User: The target is the Lon proteolytic domain of mitochondrial Lon protease homolog 1 from Arabidopsis thaliana.

Target sequence: QTPVGVVMGLAWTSMGGSTLYIETTVVEEGEGKGGLNITGQLGDVMKESAQIAHTVARKIMLEKEPENQFFANSKLHLHVPAGATPKDGPSAGCTMITSLLSLATKKPVRKDLAMTGEVTLTGRILPIGGVKEKTIAARRSQIKTIIFPEANRRDFDELAENVKEGLNVHFVDDYGKIFELAFGY

Starting binder: GNEEFVEEYLNEIAERVNKLKELYEKKSREKGGKASIYEILKDLKKNPEFVKLLDESMDLIEEFYEKANPEARELFEKRRKERGLEPFIIF

Predicted complex (target, then binder):
């Protein structure tokens, strides 16, 4: 089980696939101190995804706990190790939201879970690339449960059976379903 | 021993990674140096030569992990980082 604020994402690299943690923590608390700092050699697309994720997480918390002032009053830091390697792309969006909500709810995600998905401001989950690479990487990291976008179901179904065997895969089209999978234990 | 076994796989993987880097550099020049890493690699994922090299690298890595003991796995992870075999990560 990962610490609060730590969520495993899925990426692809020059060597195929990789699992990486998205880490968030609270830096400072105080009335009106809300904000987000971002590190990890993130490219422009990923930086935008992080800002979108902060907005979406805040919207979700307002819906679930209208009196909770966590995002309004917490200066947060999001980091993606390894810090020296350039990283980019939009599909860590759902992973970032989950990391931020883990902080806000003070609840770690369920164990052996990885996810990938680009998220819109309305919470919709968009398709991603590298389904094969990401599936193989998750298996190598002994991940039992993967969350993929619903739009990538065909990409997953077309993989060889030995790549897919033994995995619990959830296909989602809305972030709310990710919240249930990650925190509904 | 483990050192020779690990180096044999890393050399095969590095050969393919170097070719991937050459394809990346060519695509980056074609785009005038303005394209993001994500845009370049997204486009390269449509190139059959790039995909073949990536698949071959994945096959070598999977074969390595099937055969490797824990000490070899640790040495492999250390040396791949030292050699810079993952110069970028795309989500």

Expert: Every structure and outcome here reflects how a predictive model sees the interface, not a laboratory measurement.

User: The first trial changes the binder's R to S at position 80. What happens?

Expert: R80, in helix 4, rests against target M15. Computed binding goes up, making this the current lead. Serine still touches M15, so a long, charged side chain seems unnecessary, though the contacts don't explain the gain.

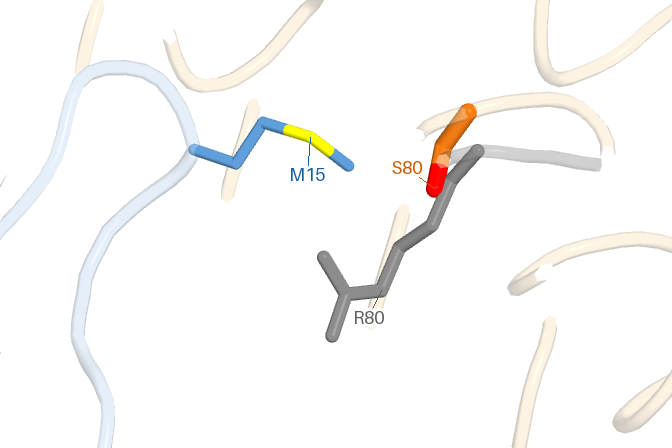
R to S at position 80 beside target M15, with the old side chain gray, the new one orange and target residues blue. Each close-up shows one of several predicted models, with close polar atoms joined by dashes; the discussion ignores those that don't recur across predictions.

User: What about E to Y at position 62?

Expert: E62, in helix 3, touches target I136 and forms a salt bridge with target R140. Predicted binding is greatly reduced, so E62 stays. Tyrosine trades both contacts for a hydrogen bond to target N162, probably a poor replacement for the charge pair.

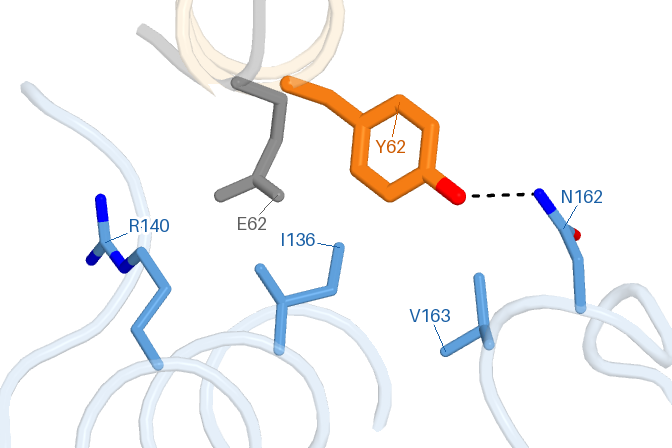
E to Y at position 62, with target I136, R140 and N162.

User: And I to Q at position 61 with F to L at position 91?

Expert: I61, in helix 3, contacts target M15. The terminal F91 nestles among target L10, A11, L20, M46, V80 and A92, its backbone bonded to target D88. Predicted binding is essentially unchanged, and neither substitution is kept. Glutamine adds hydrogen bonds to target M15 and R140, while leucine fills less of the pocket but gains backbone bonds to target S91. Gains and losses may cancel.

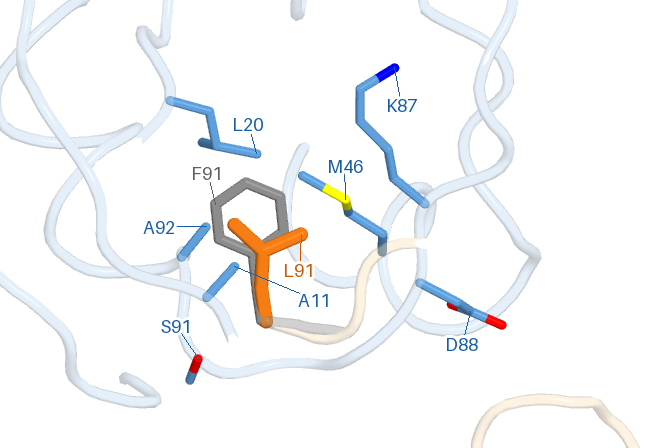
F to L at position 91, with target A11, L20, M46 and S91.

User: How about K to M at position 45 with F to P at position 91?

Expert: K45, in helix 2, lies against target W12 and pairs with target E133, while F91 fills its pocket. The design ranks lower and is dropped. Methionine keeps W12 but loses the salt bridge. Proline reaches less of the pocket and, lacking a backbone NH, loses the bond to target D88. Either substitution could be responsible.

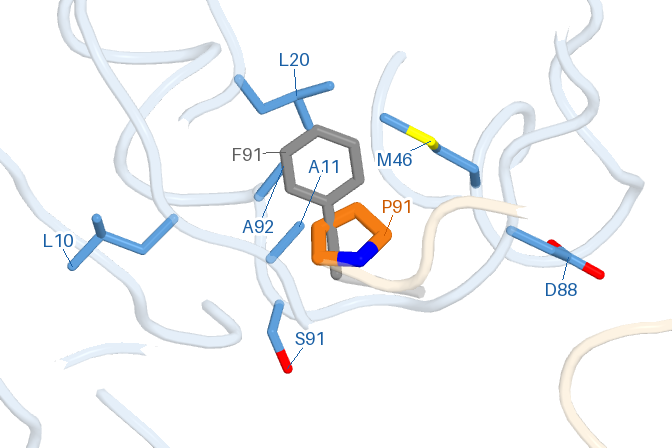
F to P at position 91, with target L20, M46, D88 and A92.

User: What of K to L at position 45 with I to V at position 90?

Expert: Both original residues touch target W12. K45 also pairs with target E133, and I90, in the tail, meets target D88. Computed binding goes down sharply, so both substitutions are discarded. Leucine cannot form the salt bridge, and valine keeps the backbone bond to W12 but loses D88. Both losses may contribute.

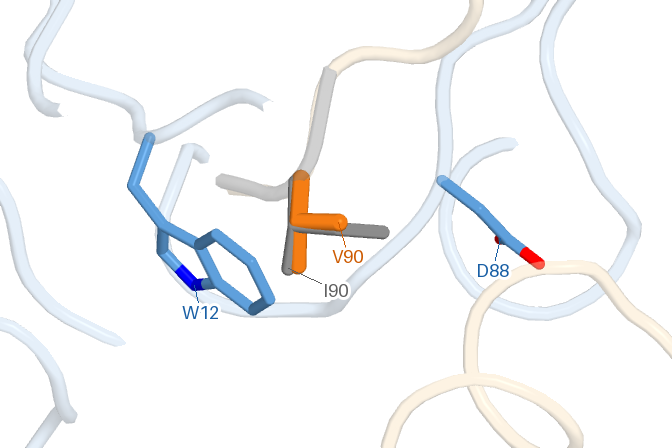
I to V at position 90, with target W12 and D88.

User: Suppose E to Y at position 62 comes with E to T at position 86?

Expert: E62 pairs with target R140, while the loop residue E86 hydrogen-bonds to target T13 and touches target M15. The modelled interaction gets much weaker, and the current lead stands. Tyrosine again loses the salt bridge, and threonine merely rests against T13. The tyrosine was damaging alone, so threonine's share is unclear.

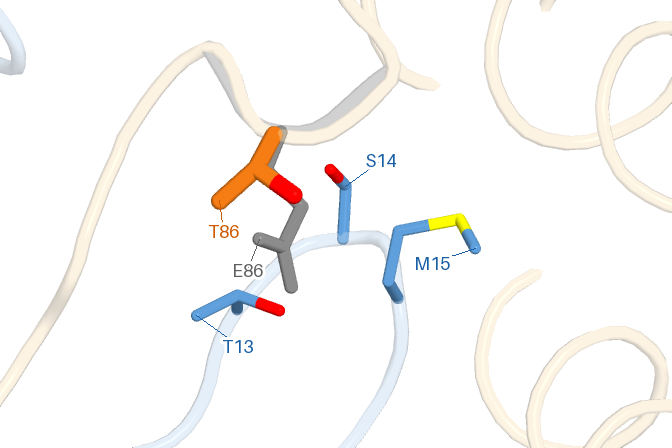
E to T at position 86, with target T13, S14 and M15.

User: What does F to N at position 88 do?

Expert: F88, in the tail, lies across target W12, T13 and S14. This variant ranks far lower and is set aside. Asparagine only grazes the target, and binder L41 loses contact with W12. A small polar group probably cannot replace the ring's broad surface.

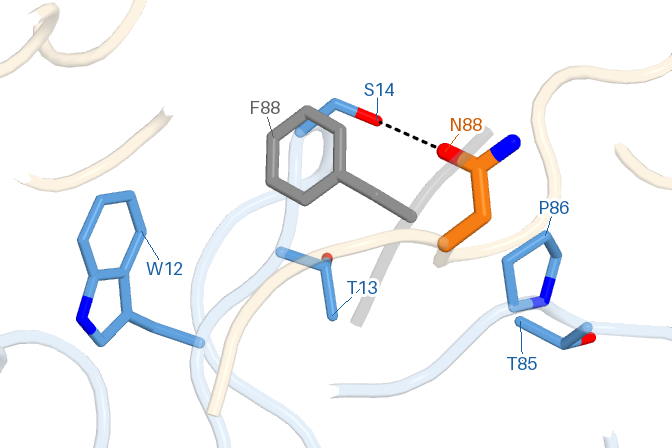
F to N at position 88, with target W12, T13, S14, T85 and P86.

User: And L to Q at position 20?

Expert: The binder's L20, in helix 1, touches target S14. Predicted binding is improved, and the substitution joins S80 in the current lead. Glutamine keeps the contact and adds a hydrogen bond to the S14 backbone, which likely suits this polar spot.

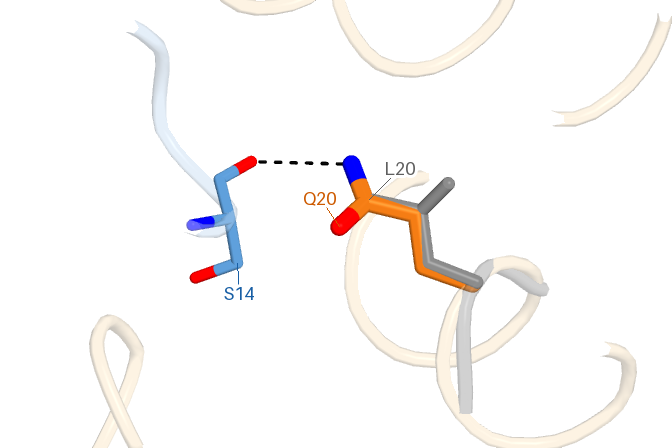
L to Q at position 20, with target S14.

User: What follows from F to L at position 88?

Expert: In the current lead, F88 only brushes target W12, T13, S14, T85 and P86. Computed binding goes down steeply, so F88 stays. Leucine settles against target P86, while binder E86 loses target T13 and binder Y65 loses target R140. Since a hydrophobic replacement also fares badly, the ring's shape may help position neighbouring residues.

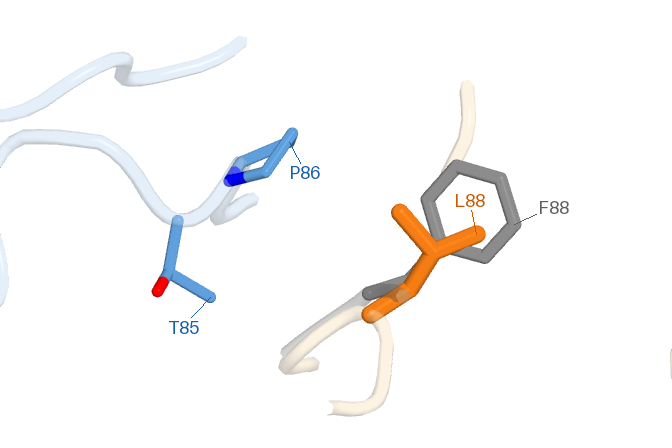
F to L at position 88, with target T85 and P86.

User: How about I to M at position 37 with I to V at position 61?

Expert: I37, in helix 2, has no consistent target contact, and I61 touches target M15. The modelled interaction gets stronger, and both substitutions are carried forward. Methionine reaches target P86, valine retains M15, and binder E62 gains contact with target I136. The added nonpolar contact may help, but neither substitution can be credited alone.

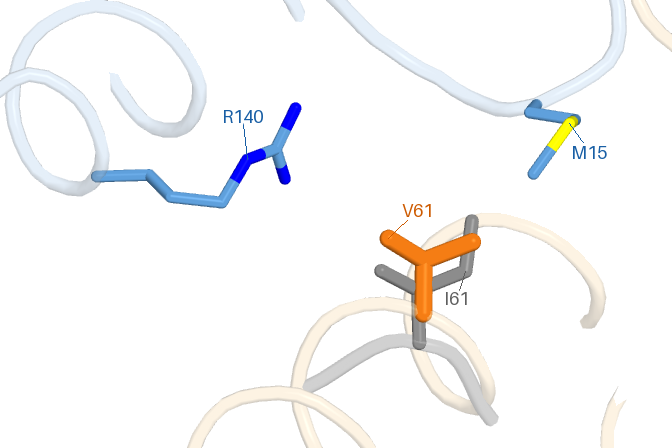
I to V at position 61, with target M15 and R140.

User: What about Y to L at position 38 with M to Y at position 58?

Expert: Y38, in helix 2, covers target V45, D88, G89 and P90. M58, in helix 3, meets target G16, K132, E133 and I136. Predicted binding is reduced, and the pair is dropped. Leucine loses P90, while tyrosine leaves K132 and I136 and bonds to the target T13 backbone. Binder Q20 also loses target S14, perhaps through crowding by the new ring.

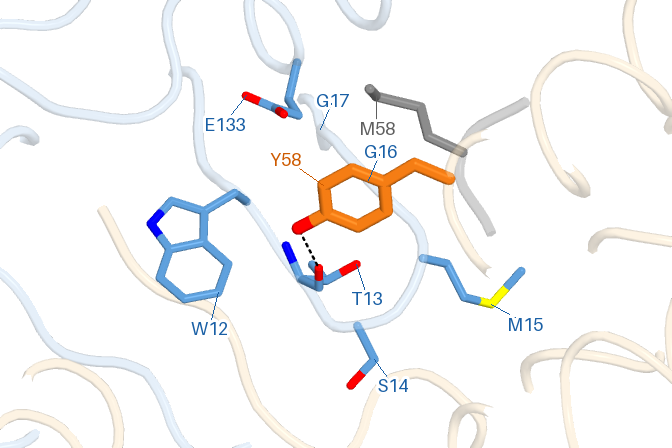
M to Y at position 58, with target T13, S14, M15, G16 and E133.

User: And D to M at position 55?

Expert: D55, in helix 3, pairs with target K132 but sits near the negative target E133. The design ranks about level, so D55 remains. Methionine leans on E133, and removing an attraction together with a repulsion plausibly evens out.

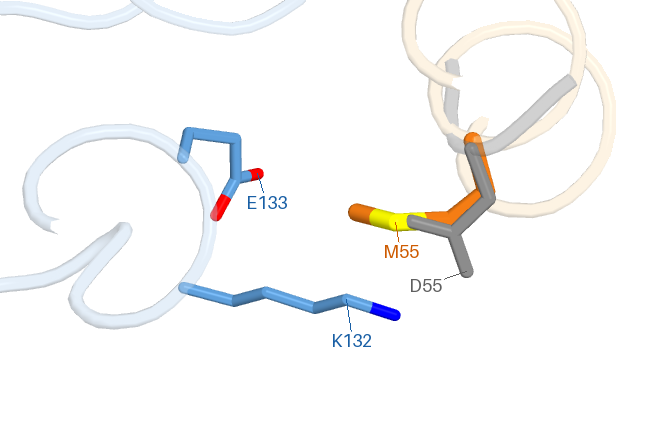
D to M at position 55, with target K132 and E133.

User: What happens with L to V at position 85?

Expert: The loop residue L85 touches target M15, and its backbone bonds to target S14. Computed binding holds roughly steady, and the current lead stays. Valine preserves both interactions, suggesting that leucine's extra length matters little.

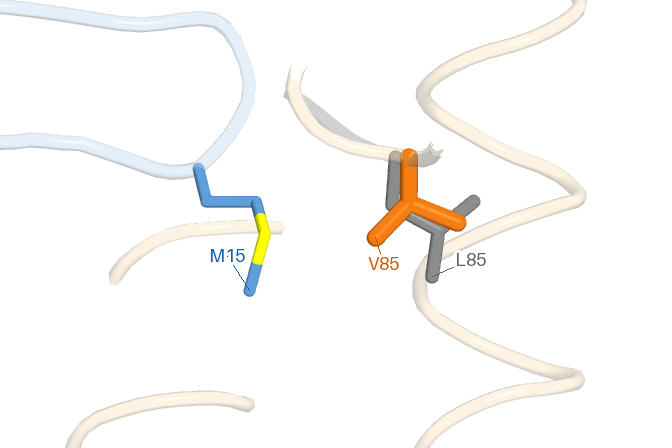
L to V at position 85, with target M15.

User: How does L to W at position 41 fare?

Expert: L41, in helix 2, sits against target W12. The modelled interaction gets weaker, so leucine is retained. Tryptophan still touches W12, but binder F50 loses that contact and binder K45 loses its salt bridge. The bulkier ring probably displaces its neighbours.

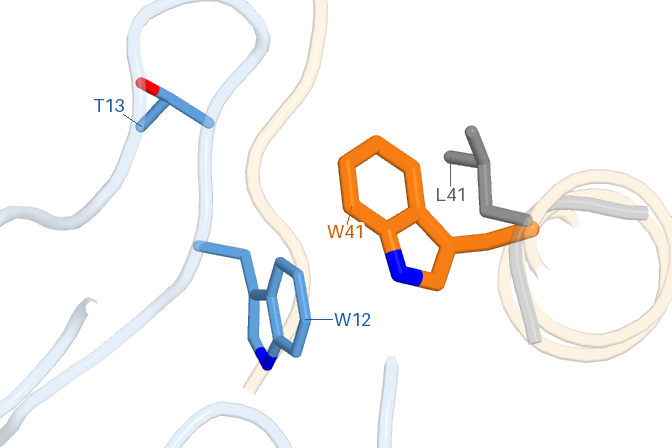
L to W at position 41, with target W12 and T13.

User: What of E to V at position 86 with F to Q at position 91?

Expert: E86 contacts target T13 and M15, and F91 occupies the largely nonpolar pocket. Predicted binding is about the same, and neither substitution is adopted. Valine loses the T13 hydrogen bond. Glutamine touches less of the pocket but adds backbone bonds to target S91, which may compensate.

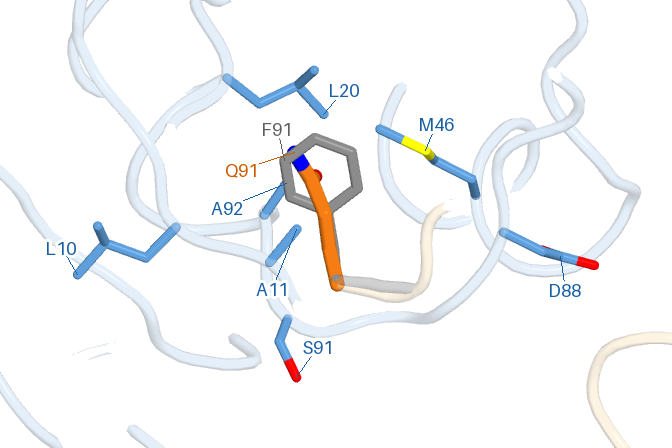
F to Q at position 91, with target L20, M46, D88 and S91.

User: And K to E at position 45 with E to I at position 62?

Expert: K45 and E62 form salt bridges with target E133 and R140, respectively. The design ranks lower and is not kept. The new residues still touch target W12 and I136, but both bridges vanish, suggesting that contact without complementary charge is not enough.

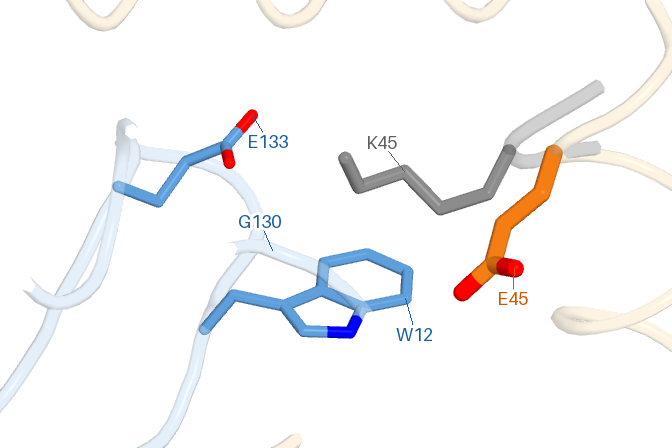
K to E at position 45, with target W12, G130 and E133.

User: Which design is best overall?

Expert: It is the current lead from trial 10, which ranks far higher than the start and has a confidently predicted interface. It carries Q20, M37, V61 and S80.

Final binder: GNEEFVEEYLNEIAERVNKQKELYEKKSREKGGKASMYEILKDLKKNPEFVKLLDESMDLVEEFYEKANPEARELFEKRSKERGLEPFIIF

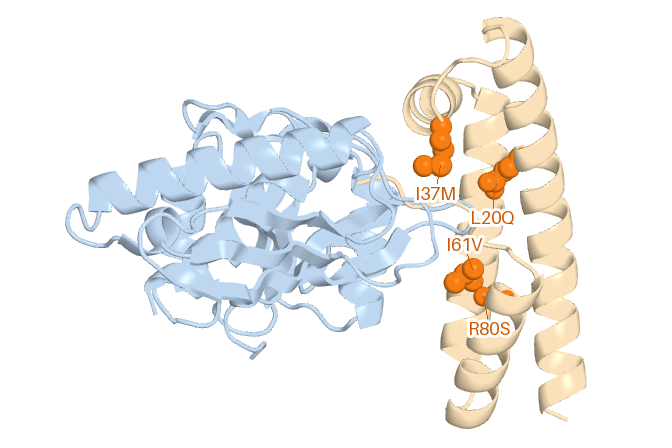
The final complex, with the target pale blue, the binder pale orange and side chains that differ from the start as orange spheres.

User: What does this target want from a binder?

Expert: The predictions favor a tail whose residues 89 to 91 make backbone hydrogen bonds with target W12, P86 and D88. Binder position 88 prefers phenylalanine to leucine or asparagine. Position 91 looks more tolerant, accepting leucine or glutamine in paired substitutions, though proline is suspect.

They also favor complementary charges, with binder E62 facing target R140 and binder K45 facing target E133. Every trial replacing either ranks lower, although K45 is never changed alone.

Around target S14 and M15, the preferred binder has a hydrogen-bonding glutamine at 20, a small serine at 80 and an aliphatic residue at 85. Methionine at 37 and valine at 61 are favored as a pair. The predictions argue against tryptophan at 41, beside target W12, and against combining leucine at 38 with tyrosine at 58.